Interviewer: The target is guanylate kinase, in a form shared across bilaterian animals: MSGPRPVVLSGPSGAGKSTLLKKLLQEHSSIFGFSVSREAPGEVGEDYYFVTREVMQRDIAAGDFIEHAEFSGNLYGTSKAAVRAVQAMNRICVLDVDLQGVRNIKKTDLQPIYIFVQPPSLDVLEQRLRQRNTETEESLAKRLAAAKADMESSKEPGLFDLIIINDSLDKAYWALKEALSEEIKKAQATGHS
The starting binder, a 63-residue miniprotein: NSDHLTEAEFEAIFRYYVRLYRWYTREAKESSDKRERKYLYRKAKKAREYYELYKDAYEYANQ

This is the structural model for those sequences.
């Protein structure tokens, strides 16, 4: 299969992932894409991936979904086909997911580059989240506990190819670009119409 | 650097994510299942983040 490898980007809220993605797209908007969920409720029919429940269950069993959920008979998910469609356009597919999403993608044959972005410490993360002034104390405590658990889990051998400690945005961005350098070259060299 | 979207590419991508945002939001509002609403609103937020990222990138390239 030709096309650049996808990148899986994970990390706690407030670690700076959105700012890194903003810089990446400002520099390289035409060579990146995002996988958006391809849904199976079947009602609208405006997306190529609205399918019946039976088709979706078969495809899940075949390992063709990177995440799925079911609620009151409605089945939702994101397929490998969505990621492959971005690759077929010779674009680097960005998969911005939580750790469960990382583990789900590990079960596929996509072979993405796995990158975890973290703050320098939980104290710095707390400071960043408080500066947003959007959290109750209860909500902040839950978010910090989740971030602590994620940062501990990210150290599992083989889970991530790179852990970026976002202390300096410029240095974190250079580390991200270096990790993606081969894929950026592929997308630039062969991805033009 | 010439790694920027054309106007036509941008408009197609932007429309796509705006439609997804609207679809997820509508489905969430119609759902009586609390967990389904949470899931659908999370997806809607992600779609909005994507069209905002592309809009920012397009405006940056054309300033």
């Amino acid at each position: 299969m030709s096309g650049p490898r996808p990148v899986v980007l994970s990390g706690p809220s407030g670690a700076g992932k959105s700012t890194l993605l903003k810089k990446l797209l400002q520099e390289h908007s035409s060579i990146f894409g995002f996988s958006v969920s391809r849904e199976a409720p079947g009602e609208v029919g405006e997306d190529y991936y609205f399918v019946t429940r039976e088709v979706m269950q078969r495809d899940i069993a075949a390992g063709d979904f990177i995440e799925h959920a079911e609620f009151s008979g409605n089945l939702y998910g994101t397929s490998k086909a969505a990621v492959r469609a971005v690759q077929a356009m010779n674009r680097i597919c960005v998969l911005d997911v939580d750790l469960q999403g990382v583990r789900n993608i590990k079960k596929t044959d996509l072979q993405p580059i796995y990158i975890f972005v973290q703050p320098p410490s939980l104290d710095v993360l707390e400071q960043r989240l408080r500066q947003r002034n959007t959290e109750t104390e209860e909500s902040l405590a839950k978010r910090l506990a989740a971030a602590k658990a994620d940062m501990e889990s990210s150290k599992e051998p083989g889970l991530f190819d790179l852990i970026i400690i976002n202390d300096s945005l410029d240095k974190a961005y250079w580390a991200l670009k270096e990790a993606l350098s081969e894929e950026i070259k592929k997308a630039q060299a062969t991805g033009h119409s | 650097n010439s790694d920027h979207l054309t106007e036509a590419e941008f408009e197609a991508i932007f429309r796509y994510y705006v439609r997804l945002y609207r679809w997820y939001t509508r489905e969430a509002k119609e759902s009586s299942d609390k967990r389904e609403r949470k899931y659908l609103y999370r997806k809607a937020k992600k779609a909005r983040e994507y069209y905002e990222l592309y809009k920012d990138a397009y405006e940056y390239a054309n300033q």
The structures here are computed, and so are the binding effects; plausible as they may be, they are predictions, not measurements.

Interviewer: The first candidate carries two changes to the starting binder, Tyr24Ser in helix 1 and Ala57Tyr in helix 2. Does it bind the target better or worse than the starting binder?

Designer: Worse, and by a large margin; predicted binding drops sharply. In the starting binder, Tyr24 packs on the target's Glu39 and hydrogen-bonds to it. Ser24 keeps no steady contact, probably because its side chain is too small to reach. At the other site, Ala57 sits against target Leu25, and Tyr57 adds Gln26 and Ser29, with a hydrogen bond to Ser29. Those extra contacts don't rescue the candidate. The two changes come together, so neither can be blamed alone. The starting binder stays the best design so far.

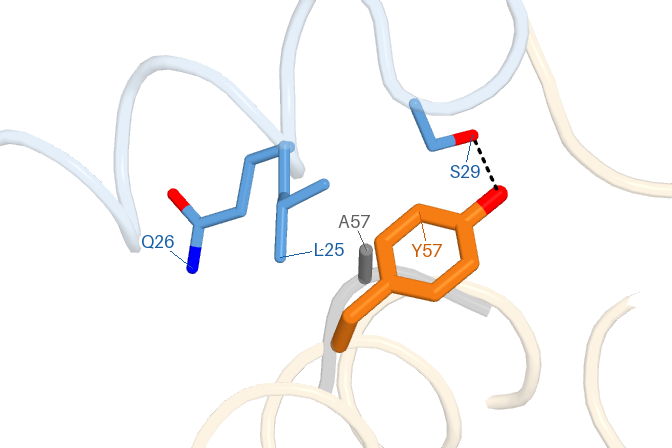
Close-up of Ala57Tyr beside target residues Leu25, Gln26 and Ser29, with the old side chain in gray, the new one in orange and the target in blue. Only one of the repeated predictions is pictured each time, with dashes for its possible hydrogen bonds; the description keeps to bonds found in a majority of the models.

Interviewer: Next, Tyr17Trp in helix 1 with Asp56Ser in helix 2, again on the starting binder. Is the pair likely to strengthen binding?

Designer: No, it is probably neutral by prediction. Tyr17 hydrogen-bonds to the backbone of target Phe34; Trp17 gives that up and packs on the Phe34 ring instead, a natural match of two aromatics. Asp56 has a salt bridge with target Lys22 and a hydrogen bond to Gln26, and Ser56, shorter and uncharged, hardly makes contact with either. A gain at one site may be offsetting a loss at the other, but the pair can't show that. The starting binder remains the one to build on.

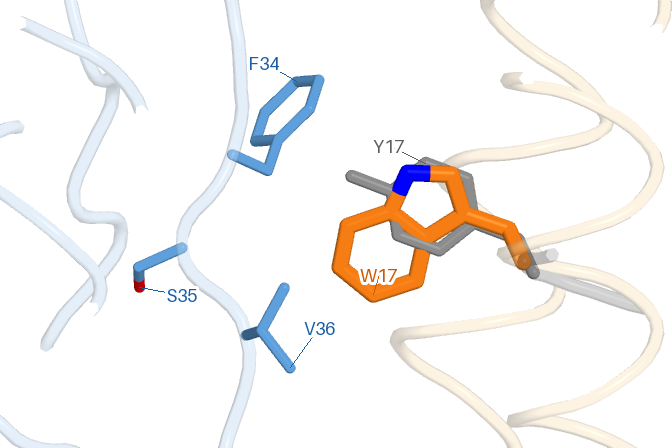
Close-up of Tyr17Trp beside target residues Phe34, Ser35 and Val36.

Interviewer: Three changes now: Tyr17His in helix 1, and Leu53Glu and Tyr60Ala in helix 2. Verdict on the candidate?

Designer: Detrimental, strongly so in the predictions. The model can't place this candidate on the target with any confidence, so there are no new contacts to read. What is at stake is clear from the starting binder: Tyr17 reaches the backbone of Phe34, Leu53 packs on target Leu21, Lys22 and Phe34, and Tyr60 packs on Gln26. Putting a charged glutamate where a greasy leucine meets Leu21 and Phe34 is a likely part of the trouble, though the three changes aren't separated. The best design so far is unchanged.

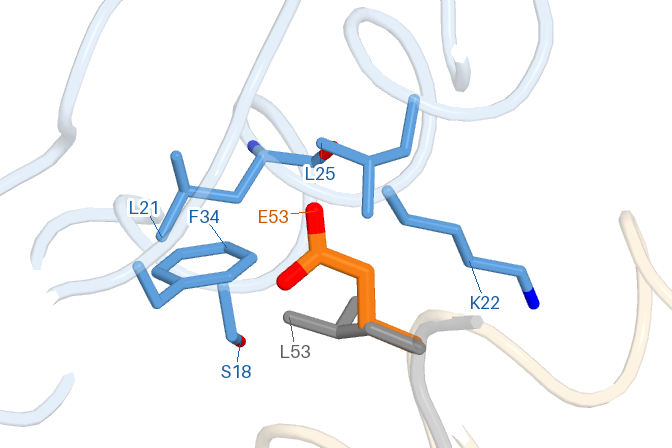
Close-up of Leu53Glu, laid onto the earlier design's pose, beside target residues Ser18, Leu21, Lys22, Leu25 and Phe34.

Interviewer: Tyr17Trp returns, this time with His4Leu in the loop before helix 1. Briefly: this pair and binding?

Designer: It improves predicted binding, so this candidate becomes the best design so far, and both changes carry forward. His4 packs on target Glu27. Leu4 drops that contact, and its backbone hydrogen-bonds to target Ser30 instead. Trp17 again packs on Phe34, while the binder's Leu53 loses its own contact with Phe34. Tyr17Trp looks neutral beside Asp56Ser and sits in a better design here, which is compatible with His4Leu helping, but neither change is tested alone.

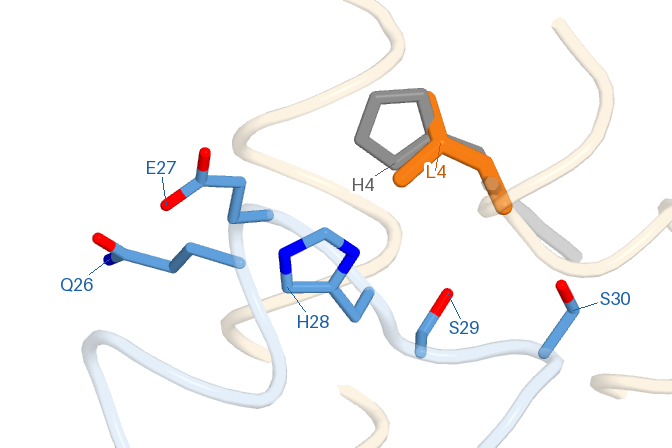
Close-up of His4Leu beside target residues Gln26, Glu27, His28, Ser29 and Ser30.

Interviewer: On that new best design, two changes in helix 2: Lys46Glu and Leu53Asp. Judge the candidate: does binding to the target drop?

Designer: Yes, the predicted drop is large, and again no trustworthy placement on the target comes out. Lys46 forms a salt bridge with target Asp96, and glutamate would set a negative charge against a negative one. Leu53 packs on Leu21 and Lys22, where aspartate is both shorter and charged. Either could plausibly do harm, and the pair doesn't tell them apart. The best design so far keeps Lys46 and Leu53.

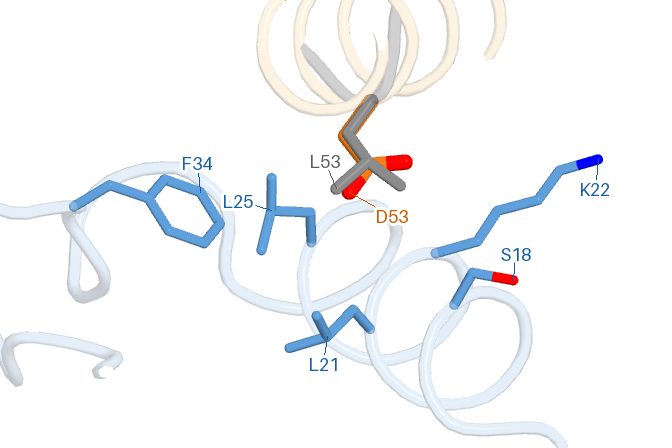
Close-up of Leu53Asp, laid onto the earlier design's pose, beside target residues Ser18, Leu21, Lys22, Leu25 and Phe34.

Interviewer: Leu20Trp in helix 1 and Ala57His in helix 2. Does this candidate bind better or worse than the best design so far?

Designer: Much worse, according to the predictions. Leu20 packs on target Tyr49, and Trp20 touches more, adding Glu39 and Phe50. His57 loses Ala57's contact with Leu25 and only grazes Gln26. Elsewhere, Tyr54 loses its hydrogen bond to the backbone of Phe32, and Asp56 loses the one to Gln26. The larger side chains may be disturbing their neighbors, but the contacts don't fully account for so big a fall. Neither change is kept.

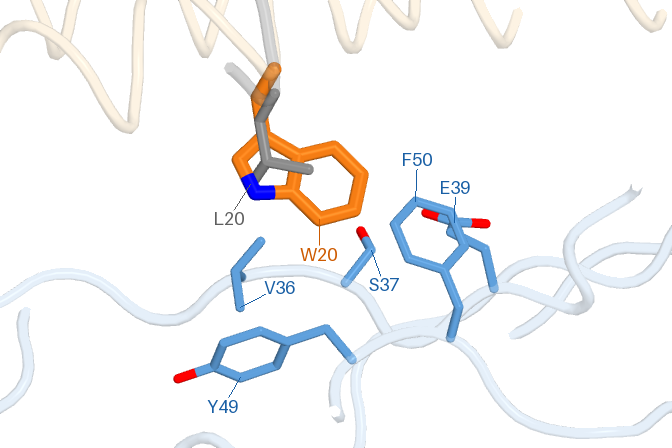
Close-up of Leu20Trp beside target residues Val36, Ser37, Glu39, Tyr49 and Phe50.

Interviewer: Arg19Ala in helix 1 and Asp33His in the loop between the helices. Is that likely to strengthen binding?

Designer: No, probably neutral, as modelled. That is notable, because Arg19 has a salt bridge with target Asp47 and a hydrogen bond to Tyr49, and Ala19 has neither. Asp33 hydrogen-bonds to target Ser72, while His33 makes only slight contact with Ser72 and Phe71. The losses look real on paper yet cost little in the prediction, perhaps because polar contacts like these add little net benefit here. The best design so far stands.

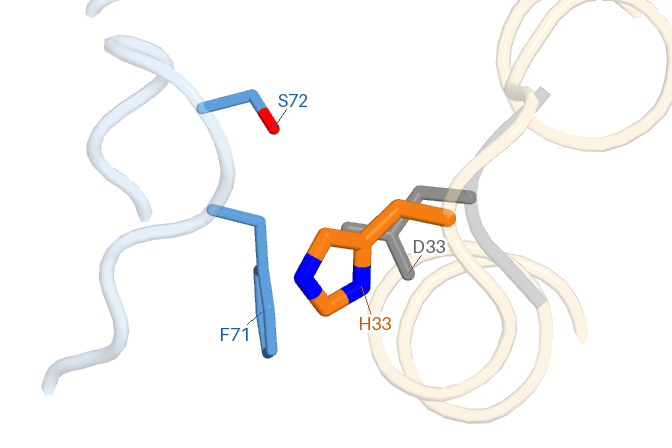
Close-up of Asp33His beside target residues Phe71 and Ser72.

Interviewer: Glu9Gln in helix 1 and Glu36Asp in helix 2. Verdict on the candidate?

Designer: Detrimental, by prediction. Glu9 pairs with target Arg91 in a salt bridge, and neutral Gln9 scarcely meets it. Glu36 packs on Phe71 and Tyr76 and hydrogen-bonds to Asn74 and Tyr76. Asp36 keeps only the packing on Phe71, presumably because its side chain is shorter. Both sites lose something, so the blame is shared or unknown, and both glutamates stay.

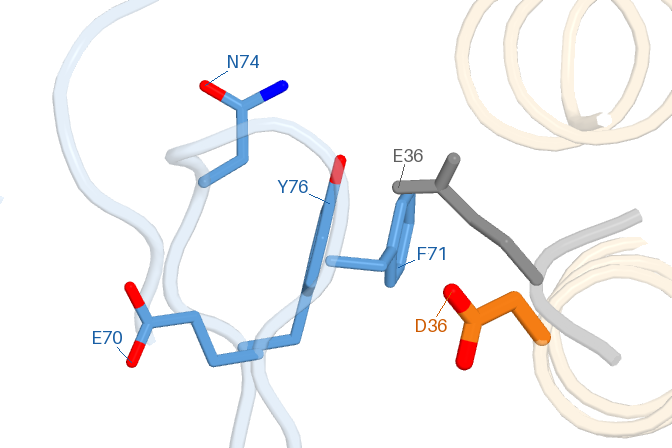
Close-up of Glu36Asp beside target residues Glu70, Phe71, Asn74 and Tyr76.

Interviewer: Three changes: Leu4Pro in the first loop, Ile13Arg in helix 1 and Leu53Arg in helix 2. Briefly: this set and binding?

Designer: It impairs predicted binding badly. Pro4 loses the backbone hydrogen bond to target Ser30, as expected of a residue with no backbone N-H to give. Arg13 gains a good deal, with hydrogen bonds to the backbone of Ser29, Ser30 and Phe32, but it also sits near the like-charged Arg91. Arg53 still packs on Leu21, adds Leu25 and hydrogen-bonds to Ser18, but leaves Lys22. More contacts clearly don't guarantee a better prediction. The best design so far is untouched.

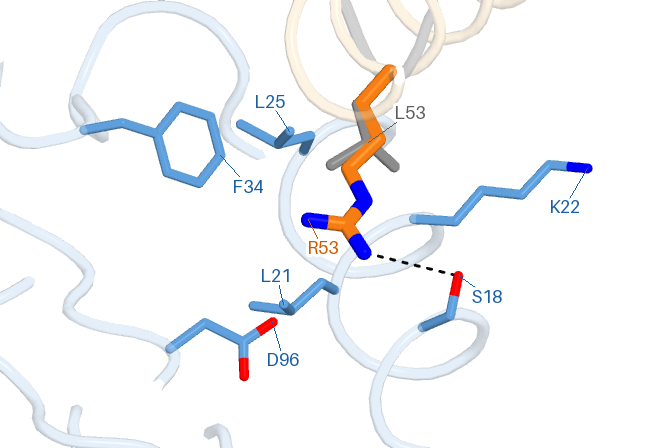
Close-up of Leu53Arg beside target residues Ser18, Leu21, Lys22, Leu25, Phe34 and Asp96.

Interviewer: Ser2Tyr in the first loop, with Glu9Lys and Arg19Asn in helix 1. Judge the candidate: does binding to the target drop?

Designer: Yes, it drops in the predictions. Ser2's backbone hydrogen-bonds to target Ser30; Tyr2 packs on Glu27 instead, and Leu4 loses its backbone bond to Ser30 as well. Lys9 replaces an attractive charge with one that matches Arg91, and the salt bridge goes. Asn19 makes no steady contact, but losing Arg19's contacts is tolerated in the Arg19Ala candidate, so the other two changes are likelier suspects. That is a lean, not proof. All three are dropped.

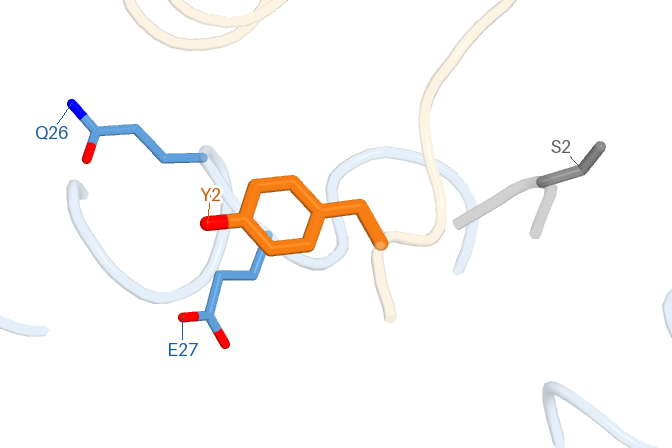
Close-up of Ser2Tyr, with the old binder laid onto the new pose, beside target residues Gln26 and Glu27.

Interviewer: Two changes near the end of helix 2: Ala57Leu and Tyr60Gln. Better or worse than the best design so far?

Designer: Worse; predicted binding falls. Leu57 keeps Leu25 and adds Gln26, while Gln60 swaps Tyr60's packing on Gln26 for a hydrogen bond to it. Around them, Tyr54 loses its hydrogen bond to the backbone of Phe32, and Leu53 shifts from Leu21 toward Leu25 and Phe34. The bulkier residue at 57 may be pushing the neighborhood out of place, but Tyr60Gln could matter too. The best design so far keeps Ala57 and Tyr60.

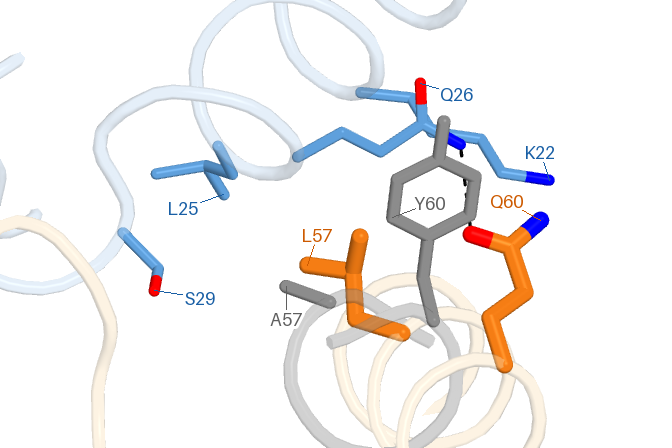
Close-up of Ala57Leu and Tyr60Gln beside target residues Lys22, Leu25, Gln26 and Ser29.

Interviewer: Trp17Leu in helix 1, with Arg35Pro and Leu53Lys in helix 2. Is this likely to strengthen binding?

Designer: No, it probably weakens it greatly, and the model finds no reliable placement. In the best design so far, Trp17 packs on target Phe34, Arg35 on Phe71, and Leu53 on Leu21 and Lys22. Leu17 gives up the aromatic ring, and Lys53 brings a positive charge to a spot that already holds the target's Lys22. Which change does most of the damage is open. Nothing carries forward.

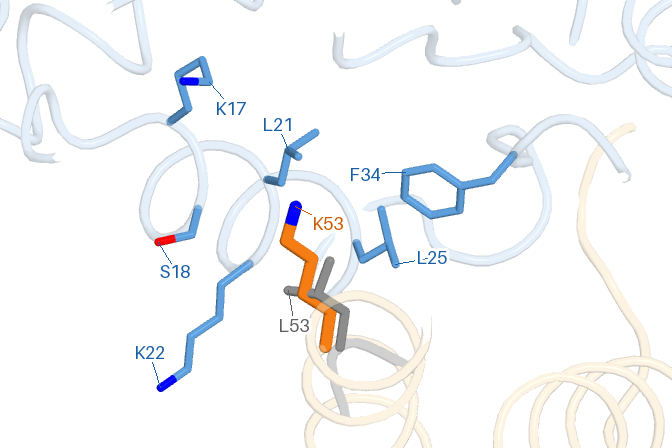
Close-up of Leu53Lys, laid onto the earlier design's pose, beside target residues Lys17, Ser18, Leu21, Lys22, Leu25 and Phe34.

Interviewer: Tyr16Leu in helix 1, Ser32Gly in the loop between the helices and Ala47Ser in helix 2. Verdict on the candidate?

Designer: Beneficial, by prediction, and it becomes the best design so far with all three changes carried forward. Tyr16 packs on target Val36 and Tyr49. Leu16 keeps only Tyr49, while the binder's Leu20 takes up Val36. Positions 32 and 47 have no steady target contact before or after. Meanwhile Lys43 loses its salt bridge with Glu67, and Tyr39 its contact with Ala69. The contacts don't explain the gain, and the credit can't be divided.

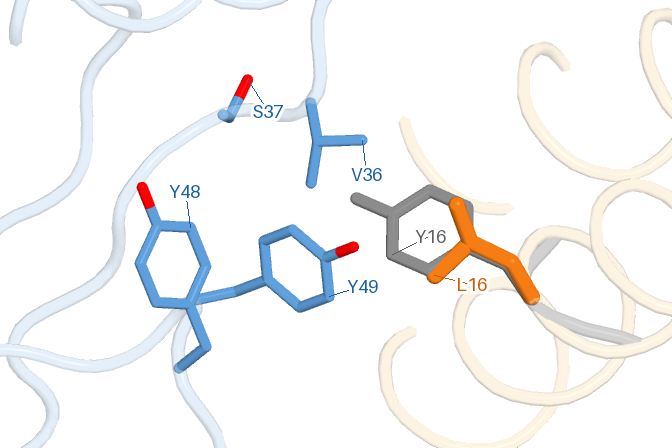
Close-up of Tyr16Leu beside target residues Val36, Ser37, Tyr48 and Tyr49.

Interviewer: On this newer design, Glu49Leu and Asp56Ser, both in helix 2. Briefly: the pair and binding?

Designer: No effect to speak of in the predictions. Glu49 has no steady contact, and Leu49 packs on target Ser18. Ser56 again loses the salt bridge with Lys22 and the hydrogen bond to Gln26. Lys46 trades its salt bridge with Asp96 for a hydrogen bond to that residue's backbone. Asp56Ser now sits in two roughly neutral pairs, which suggests the Lys22 salt bridge isn't critical, though a partner could be masking a cost. The best design so far keeps both original residues.

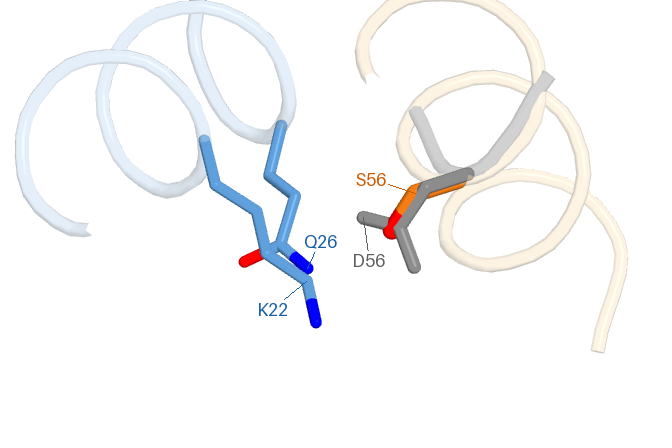
Close-up of Asp56Ser beside target residues Lys22 and Gln26.

Interviewer: Val18Ile in helix 1 and Arg35Gly in helix 2. Judge the candidate: does binding to the target drop?

Designer: No, predicted binding holds steady. Position 18 has no steady target contact with either residue. Arg35 packs on target Phe71, and Gly35, with no side chain to offer, only brushes it. That contact seems to be worth little by itself. With no gain to bank, the best design so far stays as it is.

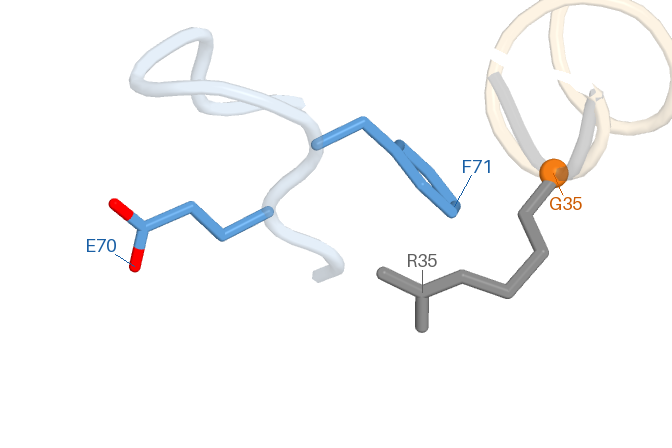
Close-up of Arg35Gly beside target residues Glu70 and Phe71.

Interviewer: Leu4His in the first loop and Leu16Tyr in helix 1, which put the starting residues back at both positions. Better or worse than the best design so far?

Designer: Worse; predicted binding drops. His4 regains packing on target Glu27 and keeps the backbone hydrogen bond to Ser30. Tyr16 moves from Tyr49 to Val36. Lys43 even recovers its salt bridge with Glu67. Against that, Trp17 and Leu20 both lose Val36, and Trp23 loses Pro41. Tyr16 may be crowding its greasy neighbors off Val36. The result fits leucine being preferred at 4, at 16 or at both, without saying which.

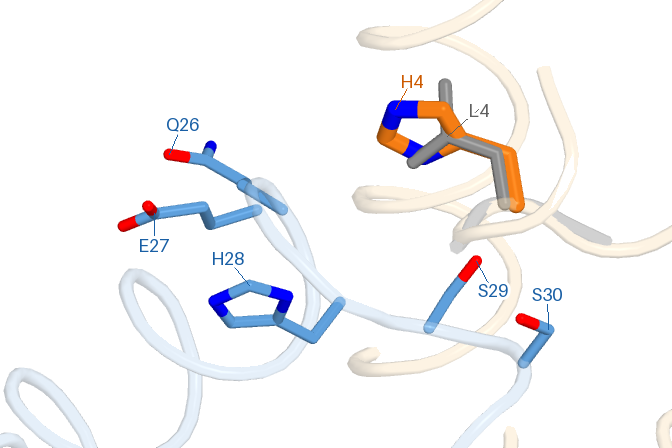
Close-up of Leu4His beside target residues Gln26, Glu27, His28, Ser29 and Ser30.

Interviewer: So which design ends up on top?

Designer: The one that brings in Tyr16Leu, Ser32Gly and Ala47Ser on top of His4Leu and Tyr17Trp. It is predicted to bind far better than the starting binder. The best design overall: NSDLLTEAEFEAIFRLWVRLYRWYTREAKESGDKRERKYLYRKAKKSREYYELYKDAYEYANQ

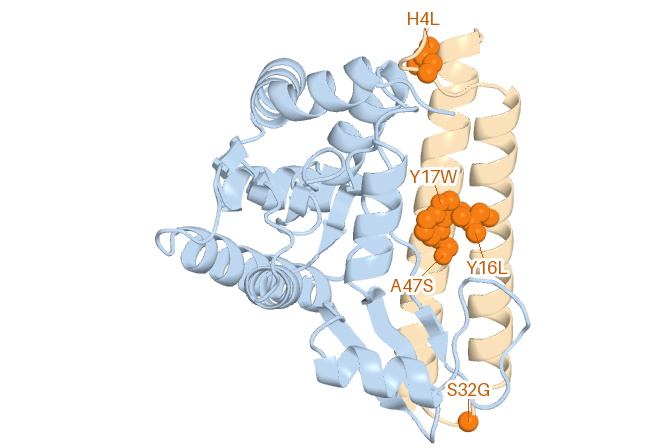
The whole final complex, with the target in pale blue, the binder in pale orange and the side chains that differ from the start as orange spheres.

Interviewer: What does this target want from a binder?

Designer: The predictions favor a greasy center with well-placed charges around it. Position 53 gives the most consistent signal: Glu, Asp, Arg and Lys all appear in far worse candidates, always with other changes, so keep leucine against Leu21 and Lys22. Keep alanine at 57 beside Leu25, since Tyr, His and Leu there all sit in losing candidates. Tryptophan at 17 suits Phe34 and Val36, and leucine looks preferable at 4 and 16, though never tested alone.

At the edges, match charge and length. Glu9 suits Arg91, Glu36 reaches Asn74 and Tyr76, and Lys46 faces Asp96. Tyr24 on Glu39 and Tyr60 on Gln26 also look worth keeping, with the same doubt about partners. Positions 19, 33, 35 and 56 seem more forgiving, because losing their contacts can leave the prediction about level, but proline at 35 appears only in a far worse candidate.

Above all, avoid charge at 53, bulk at 57 and like charges facing Arg91 or Asp96. And don't simply count contacts: several candidates gain them and are still predicted to bind worse.